# Tuning a nanobody against the Spo0A C-terminal domain

The target is the C-terminal domain of sporulation initiation factor Spo0A.

Target sequence: MNETEKILCSIGITPNFKGYGYILEAVDILHEHPHKSMEGLYKEIQCKYKVKTWQSVRNAIRYCVARLQVKSNKEAFEKIFEIKLQEDTNIKNSVFLQLIAKNRHY

Starting nanobody, numbered sequentially along the chain: DVQLVESGGGLVHPGGSLRLSCAASGRTSSIFAMGWFRQAPGKDREFVAAIVLSHDSTYYADSVQGRFTISRDNDKNSVYLQMNSLKPEDTAVYYCAAKPRRYLVNDPSDVDYWGRGTQVTVSS

Co-folded model of the target and the binder:
């Protein structure tokens, strides 16, 4: 299990969500193209997975990120990245993906 | 492309056991998950079990939970379905499935590769 998969599972994002796969693809793309626009990222995943709209990719990732509203998931995320989220924080997809992509040891 | 070959189907009495095997060949390094679906006469193909190859997480349909066990070998090119306590309603053609998409949604429309199927018949 790769490092990104370990992080996702520990924060309550599991393979039963389509966004799990989309996040893994997004992180791989960001490793090669760290400045990729969010729309470009979603469209590349859309094409690879033959998703009807790129907005569906964005929304599936958003759904996964929203799981950080669960207290135990939020605490695990804060511990992994050594940060403190504000009480009603809704992290943007871009912030979430960049944090995970930068956490690799390459 | 990926090729999937099932084996181990057959006829068994209620309460009996069978073990299905699925061997994958071709471009197997890109497969995220493998699993089993089944199709009874006159019904839609339905999910049975799946295993995520990178970390061996397993998933089961409610109707088979506790009776069926999915596993894989060390080379990750074969998966097995141990079917215990078989019932007549388990009668179906069982299809091996493989998914390079890196999520596990139990919809046949998300499966990229199918085997030809193996018949399992549970009858007295």
């Amino acid at each position: 299990m790769n490092e990104t998969e370990k992080i996702l599972c520990s924060i309550g994002i599991t393979p039963n969500f389509k966004g799990y796969g989309y996040i893994l693809e997004a992180v791989d793309i960001l490793h090669e193209h760290p400045h990729k626009s969010m729309e470009g990222l979603y469209k590349e995943i859309q094409c690879k997975y033959k998703v009807k709209t790129w907005q569906s990719v964005r929304n599936a990732i958003r759904y996964c990120v929203a799981r950080l509203q669960v207290k135990s998931n939020k605490e695990a995320f804060e511990k992994i990245f050594e940060i403190k989220l504000q009480e009603d924080t809704n992290i943007k997809n871009s912030v979430f993906l960049q944090l995970i992509a930068k956490n690799r040891h390459y | 492309d990926v090729q999937l070959v099932e084996s181990g189907g057959g006829l068994v009495h209620p309460g009996g056991s069978l073990r299905l095997s699925c061997a994958a060949s071709g471009r197997t390094s890109s497969i995220f998950a493998m699993g089993w679906f089944r199709q009874a006469p006159g019904k839609d193909r339905e999910f049975v079990a799946a295993i995520v190859l990178s970390h061996d997480s397993t998933y089961y349909a409610d109707s088979v939970q506790g009776r069926f066990t999915i596993s894989r070998d060390n080379d990750k090119n074969s998966v097995y379905l141990q079917m215990n306590s078989l019932k007549p309603e388990d009668t179906a053609v069982y299809y091996c499935a493989a998914k390079p998409r890196r999520y596990l949604v139990n919809d046949p429309s998300d499966v990229d590769y199918w085997g030809r199927g193996t018949q399992v018949t549970v009858s007295s």

Every structure and outcome described here comes from computational prediction, and none has been measured.

## Trial 1: P100R + L104G

The CDR3 pair P100R + L104G is predicted to destabilize the complex greatly relative to the starting design, which remains the baseline. Binder Pro100 only grazes target Tyr49, whereas binder Leu104 rests on target Pro15 and shares a backbone hydrogen bond with it. The variant cannot be placed reliably on the target. Glycine may remove packing and loosen the loop, but its effect cannot be separated from that of the arginine.

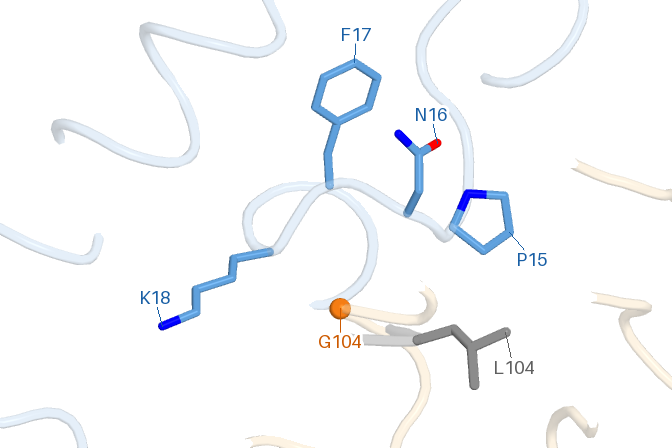
L104G beside target Pro15, Asn16, Phe17 and Lys18, with the old side chain gray, the new residue orange and target residues blue. Throughout, dashed lines are the polar contacts of just the one model drawn; only those that persist from model to model count as bonds in the text.

## Trial 2: D110W

D110W is predicted to be strongly deleterious and is discarded. Asp110, in the binder's CDR3, makes only marginal contact with target Lys18, yet tryptophan leaves the binding mode uncertain. So slight a contact does not explain the result, though lost charge attraction or crowding of the loop could contribute.

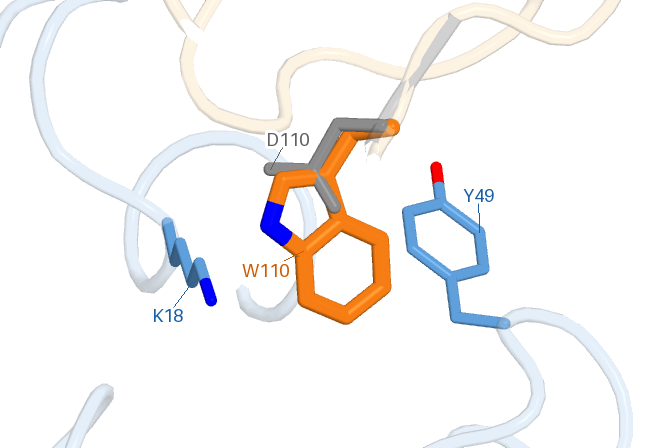
D110W superimposed on the baseline pose, near target Lys18 and Tyr49.

## Trial 3: S54K + R101Y

Together, S54K + R101Y are predicted to destabilize the complex severely, so neither is kept. In the baseline, CDR2 residue Ser54 hydrogen-bonds to target Glu5 and, backbone to backbone, to target Met1, while CDR3 residue Arg101 lies against target Tyr49. Lysine could in principle pair with the glutamate, but no dependable arrangement emerges, and either mutation could be responsible.

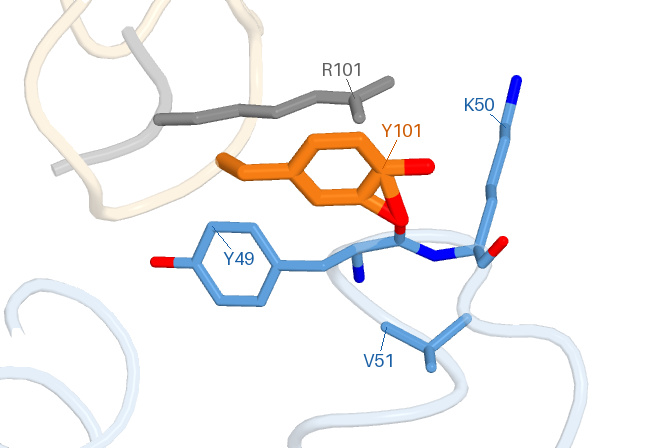
R101Y with target Tyr49, Lys50 and Val51.

## Trial 4: F32L

The CDR1 mutation F32L is predicted to be highly deleterious, and the baseline stands. Binder Phe32 nestles against target Pro15 and Tyr20; with leucine, the nanobody has no well-defined position. Leucine is also hydrophobic, so the loss suggests that these two target rings favor a broad, flat aromatic partner.

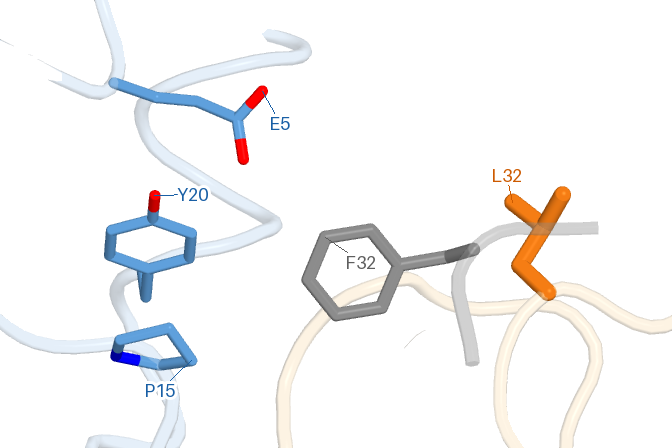
F32L among target Glu5, Pro15 and Tyr20.

## Trial 5: Y59R + Y103T

A large destabilization is predicted for Y59R + Y103T, and both mutations are dropped. Binder Tyr59 in CDR2 scarcely reaches target Pro15, but Tyr103 in CDR3 fits against target Lys18, Gly21 and Tyr49. The variant yields no trustworthy interface. Threonine is probably too small to span that surface, although the accompanying arginine prevents a firm attribution.

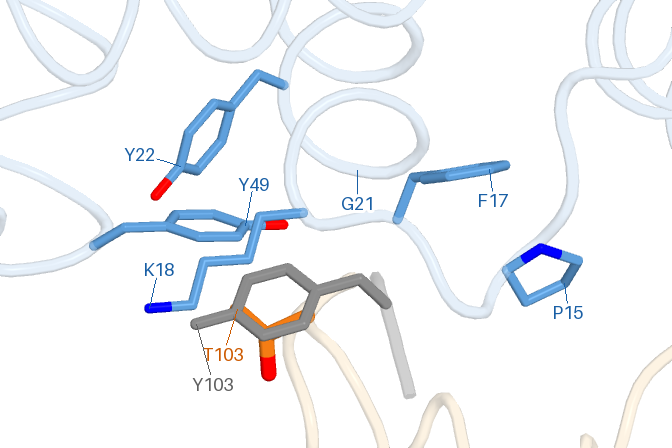
Y103T overlaid on the baseline pose, with target Lys18, Gly21, Tyr22 and Tyr49 among its neighbors.

## Trial 6: S54D + R102K

S54D + R102K is predicted to be strongly deleterious and is not carried forward. Binder Arg102 forms salt bridges with target Glu25 and Asp28, leans on target Leu24, and makes backbone hydrogen bonds with target Gly21 and Tyr49. The variant's contacts cannot be assigned with confidence. Lysine keeps the charge but lacks the forked guanidinium group suited to engaging both acids, while aspartate at binder position 54 may repel target Glu5. Either could account for the loss.

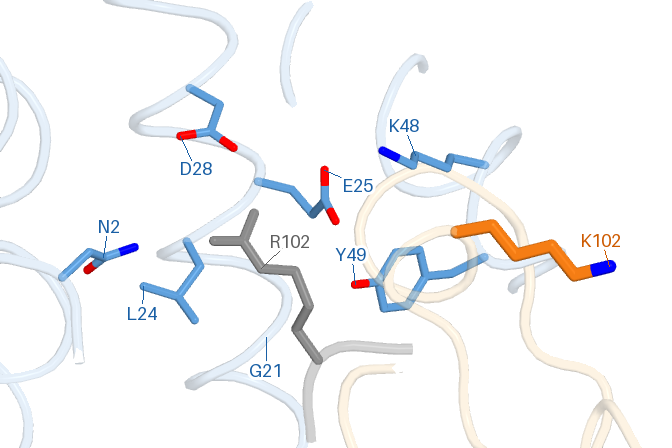
R102K laid onto the baseline pose, with nearby target residues including Gly21, Leu24, Glu25, Asp28 and Tyr49.

## Trial 7: S54D + Y59H

The CDR2 pair S54D + Y59H is predicted to destabilize the complex sharply, leaving the baseline unchanged. Binder Ser54 ordinarily hydrogen-bonds to target Met1 and Glu5, and binder Tyr59 just brushes target Pro15; the variant has no settled orientation. Replacing a hydroxyl with a carboxylate beside Glu5 is a plausible cause, but S54D again comes with a second mutation.

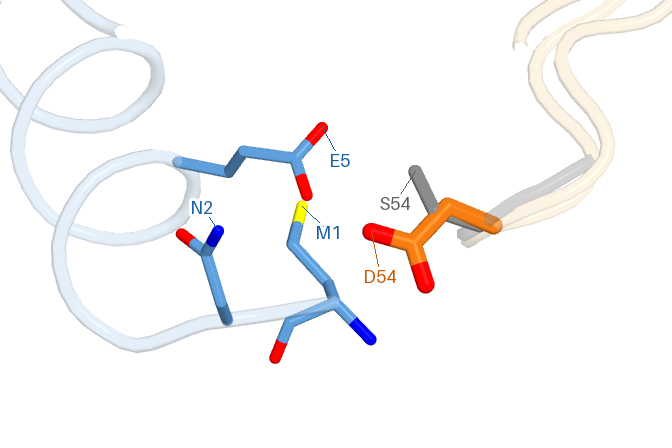
S54D superimposed on the baseline pose, beside target Met1, Asn2 and Glu5.

## Trial 8: Y59M + R101P

Y59M + R101P is predicted to be severely deleterious and is set aside. Binder Tyr59 lies at the fringe of target Pro15, and binder Arg101 rests against target Tyr49. After mutation, no reliable binding mode remains. Proline may remove that packing and constrain the CDR3 backbone, though methionine could also contribute.

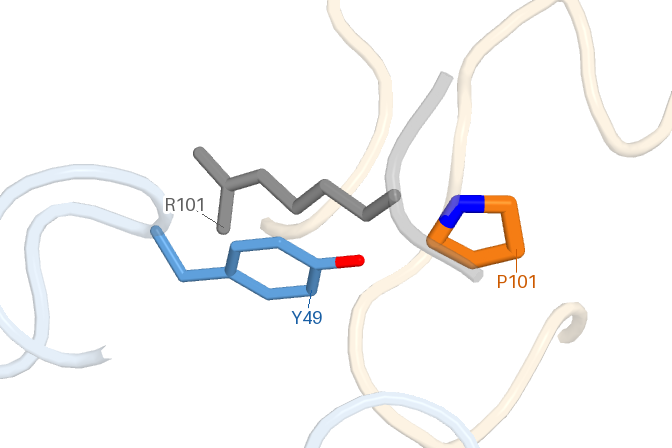
R101P overlaid on the baseline pose, next to target Tyr49.

## Trial 9: P100V + V105T

P100V + V105T is predicted to stabilize the complex greatly, and this variant becomes the baseline. Previously, binder Pro100 grazed target Tyr49 and binder Val105 lay against target Lys18. Neither Val100 nor Thr105 keeps a persistent target contact, so direct contacts do not explain the gain. Releasing the proline's backbone constraint or adding a hydroxyl may help CDR3 adopt a suitable shape, but the credit belongs to the pair.

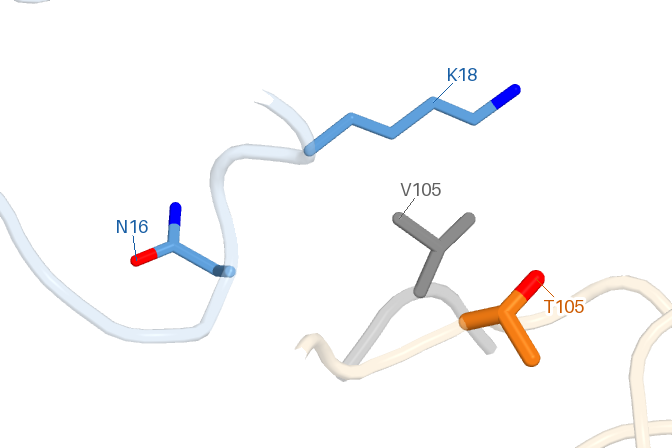
V105T near target Asn16 and Lys18.

## Trial 10: K99L

Added to the new baseline, K99L is predicted to be beneficial and is carried forward. Neither lysine nor leucine at binder position 99 touches the target consistently. Elsewhere in CDR3, however, Tyr103 gains packing against target Gly21 and Tyr22 relative to the Trial 9 design, while Arg102 loses its backbone hydrogen bond with target Gly21. Leucine therefore seems to act indirectly, by adjusting how the loop sits.

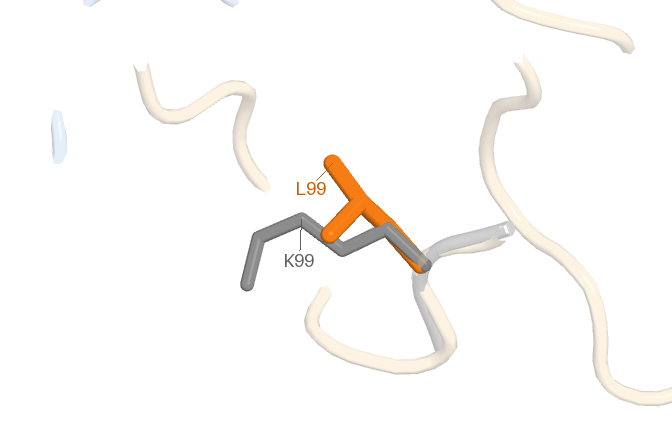
K99L, with no target residue near enough to be drawn.

## Trial 11: R102W

R102W is predicted to destabilize the complex drastically, so arginine stays. In the baseline, binder Arg102 still bridges target Glu25 and Asp28, contacts target Leu24 and makes a backbone hydrogen bond with target Tyr49. The tryptophan variant cannot be positioned with confidence. This single mutation isolates the site and suggests that a bulky, neutral ring cannot replace a positive charge at the acidic patch.

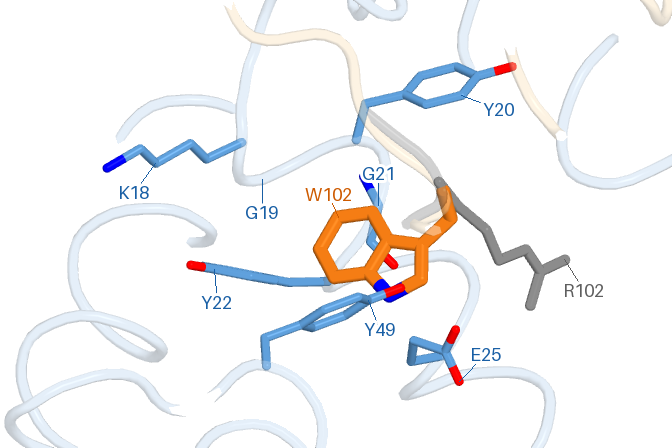
R102W laid onto the baseline pose, amid target residues including Gly21, Tyr22, Glu25 and Tyr49.

## Trial 12: L104N

A strongly deleterious effect is predicted for L104N, which is rejected. Binder Leu104 engages target Pro15 through both packing and a backbone hydrogen bond, whereas asparagine gives no dependable interface. The two side chains are similar in size, so polarity is the likelier problem: an amide is a poor partner for the hydrocarbon ring of proline.

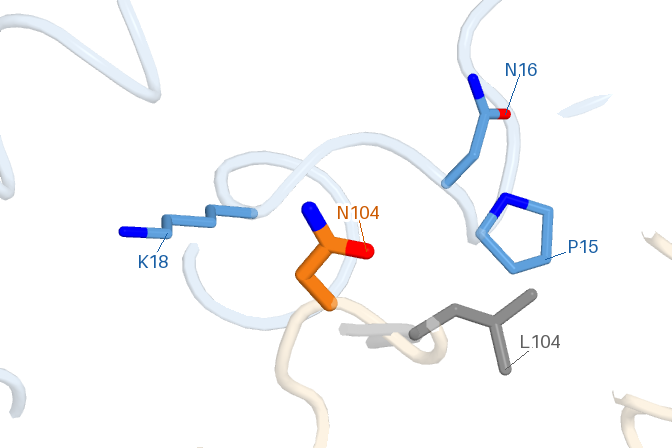
L104N superimposed on the baseline pose, with target Pro15, Asn16 and Lys18.

## Trial 13: Y59Q

Y59Q is predicted to be roughly neutral, and the baseline keeps its tyrosine. Binder Tyr59 now lies against target Asn16, while glutamine makes no lasting target contact. The hydrogen bond from binder Ser54 to target Glu5 also disappears. Neither interaction therefore appears essential in this background.

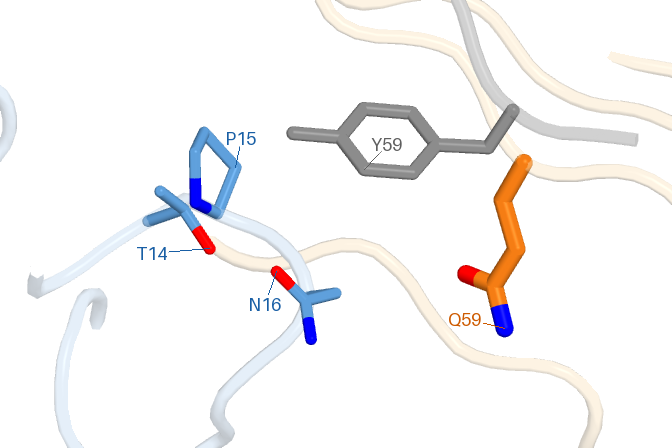
Y59Q beside target Thr14, Pro15 and Asn16.

## Trial 14: S54K + Y59D

With S54K + Y59D, the complex is predicted to be greatly destabilized, and neither mutation is retained. The baseline contacts, binder Ser54 with target Glu5 and binder Tyr59 with target Asn16, give way to an uncertain binding mode. Trial 13 loses both contacts at little cost, so the damage here probably comes from added charge or bulk at one or both sites.

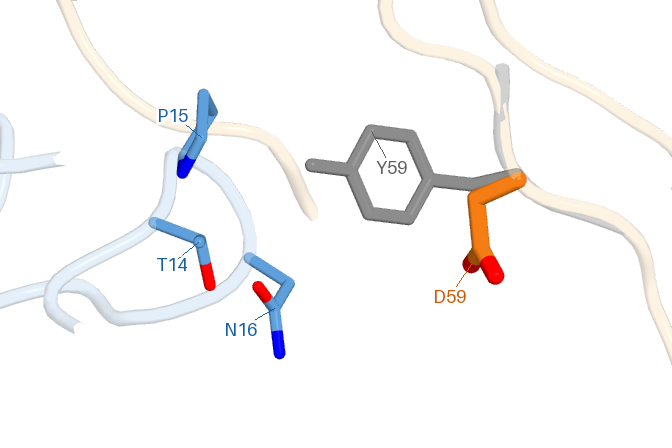
Y59D overlaid on the baseline pose, near target Thr14, Pro15 and Asn16.

## Trial 15: F32I

F32I is predicted to be highly deleterious and is discarded. Binder Phe32 still sits against target Pro15 and Tyr20, and isoleucine leaves the nanobody without a reliable placement. Leucine and isoleucine have now each been tested alone, strengthening the inference that hydrophobicity is insufficient without the size or shape of the ring.

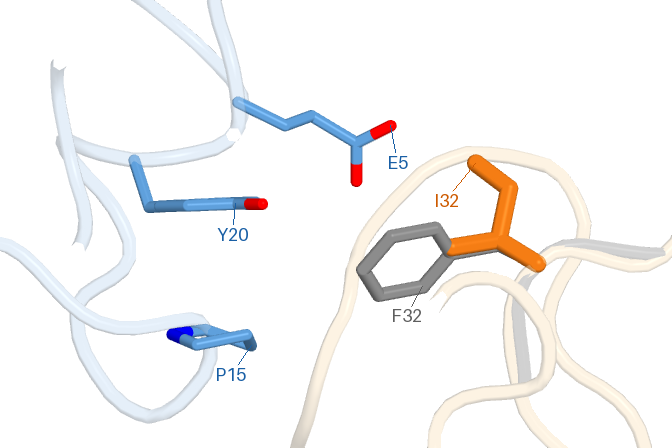
F32I laid onto the baseline pose, among target Glu5, Pro15 and Tyr20.

## Trial 16: S57A

The CDR2 mutation S57A is predicted to leave stability essentially unchanged and is not adopted. Binder Ser57 only skims target Pro15, and alanine has no consistent target contact. Binder His55 also loses its packing against that proline. Both the serine hydroxyl and this histidine contact appear dispensable.

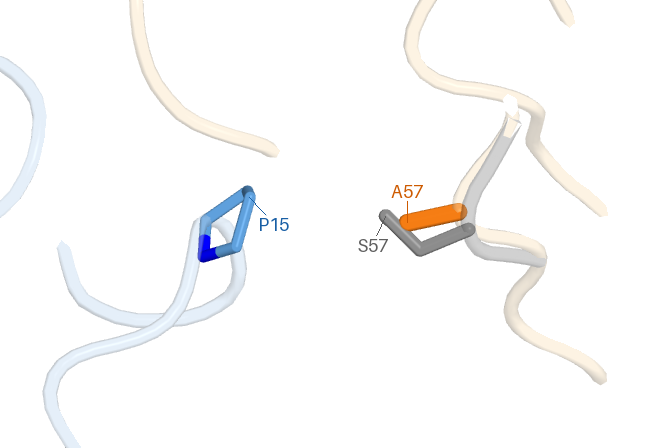
S57A next to target Pro15.

## Trial 17: L104Y

L104Y is predicted to destabilize the complex, though less severely than L104N, and leucine is retained. Binder Tyr104 preserves the backbone hydrogen bond and packing with target Pro15 and also reaches target Asn16. These contacts do not explain the decline. The larger ring may supply the needed nonpolar surface but fit less comfortably, a reminder that an added contact need not improve a design.

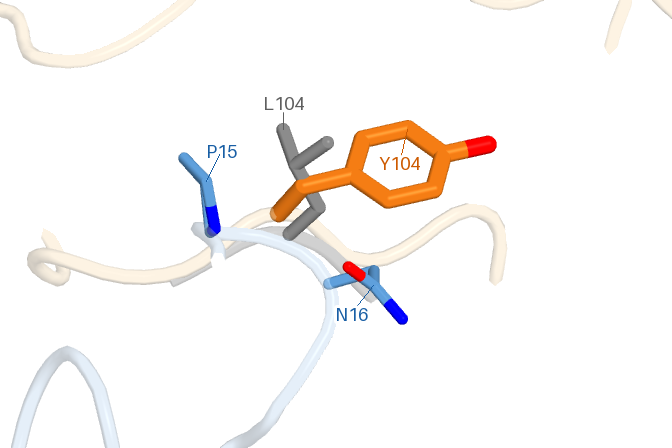
L104Y with target Pro15 and Asn16.

## Trial 18: S54E + Y103K

S54E + Y103K is predicted to be strongly deleterious, so the baseline holds. Binder Ser54 hydrogen-bonds to target Glu5, and binder Tyr103 fits against target Lys18, Gly21, Tyr22 and Tyr49; the variant has no clear binding mode. Each mutation could bring like charges together, glutamate near Glu5 and lysine near Lys18, and Y103K also removes an aromatic ring. Their separate effects remain unresolved.

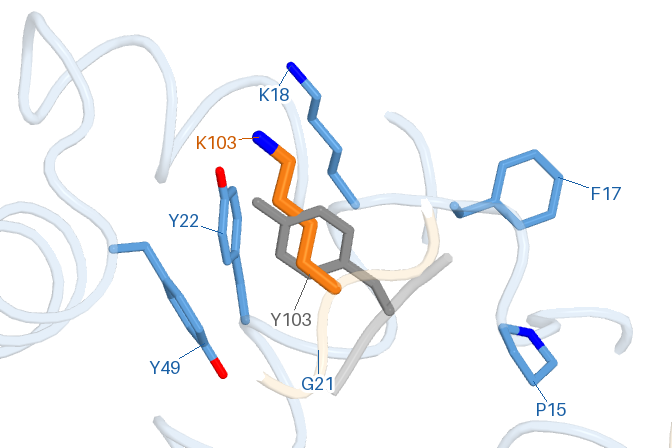
Y103K superimposed on the baseline pose, with target residues including Lys18, Gly21, Tyr22 and Tyr49.

## The resulting design and the target's preferences

The best design overall comes from Trial 10 and carries K99L + P100V + V105T. It is predicted to form a far more stable complex than the starting nanobody.

Final sequence: DVQLVESGGGLVHPGGSLRLSCAASGRTSSIFAMGWFRQAPGKDREFVAAIVLSHDSTYYADSVQGRFTISRDNDKNSVYLQMNSLKPEDTAVYYCAALVRRYLTNDPSDVDYWGRGTQVTVSS

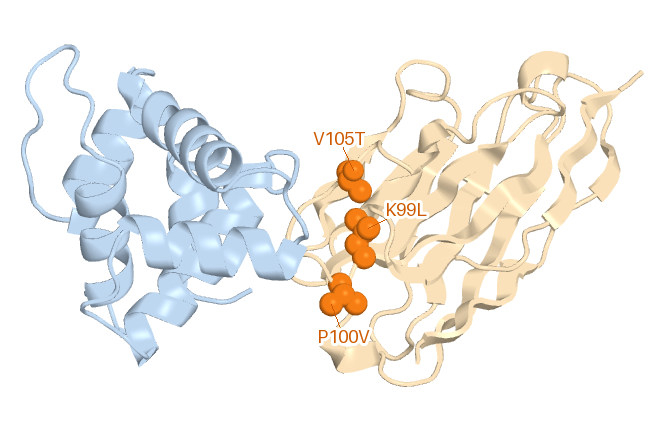
The whole final complex, with the target pale blue, the binder pale orange and side chains that differ from the start as orange spheres.

The predictions favor a binder that covers target Pro15 with well-fitted nonpolar side chains. Binder position 32 prefers phenylalanine, which also meets target Tyr20, over branched aliphatic residues. Position 104 prefers leucine, with tyrosine less suitable and polar asparagine much less so.

On the target's helical surface, the predictions favor binder Arg102 opposite Glu25 and Asp28, and disfavor tryptophan there. They also support keeping the binder's aromatic Tyr103, its long Arg101 against target Tyr49, and a small, uncharged Ser54, although the evidence for these three comes only from paired mutations.

At the periphery, binder positions 57 and 59 tolerate alanine and glutamine, respectively, but sparse contact does not guarantee tolerance, as D110W shows. The predicted gains come from CDR3 residues that end up without persistent target contacts. The favored approach is thus to keep Leu99 and the Val100 and Thr105 pair, preserve the aromatic, leucine and arginine anchors, and avoid bulk at position 110 and, more tentatively, charge at position 54.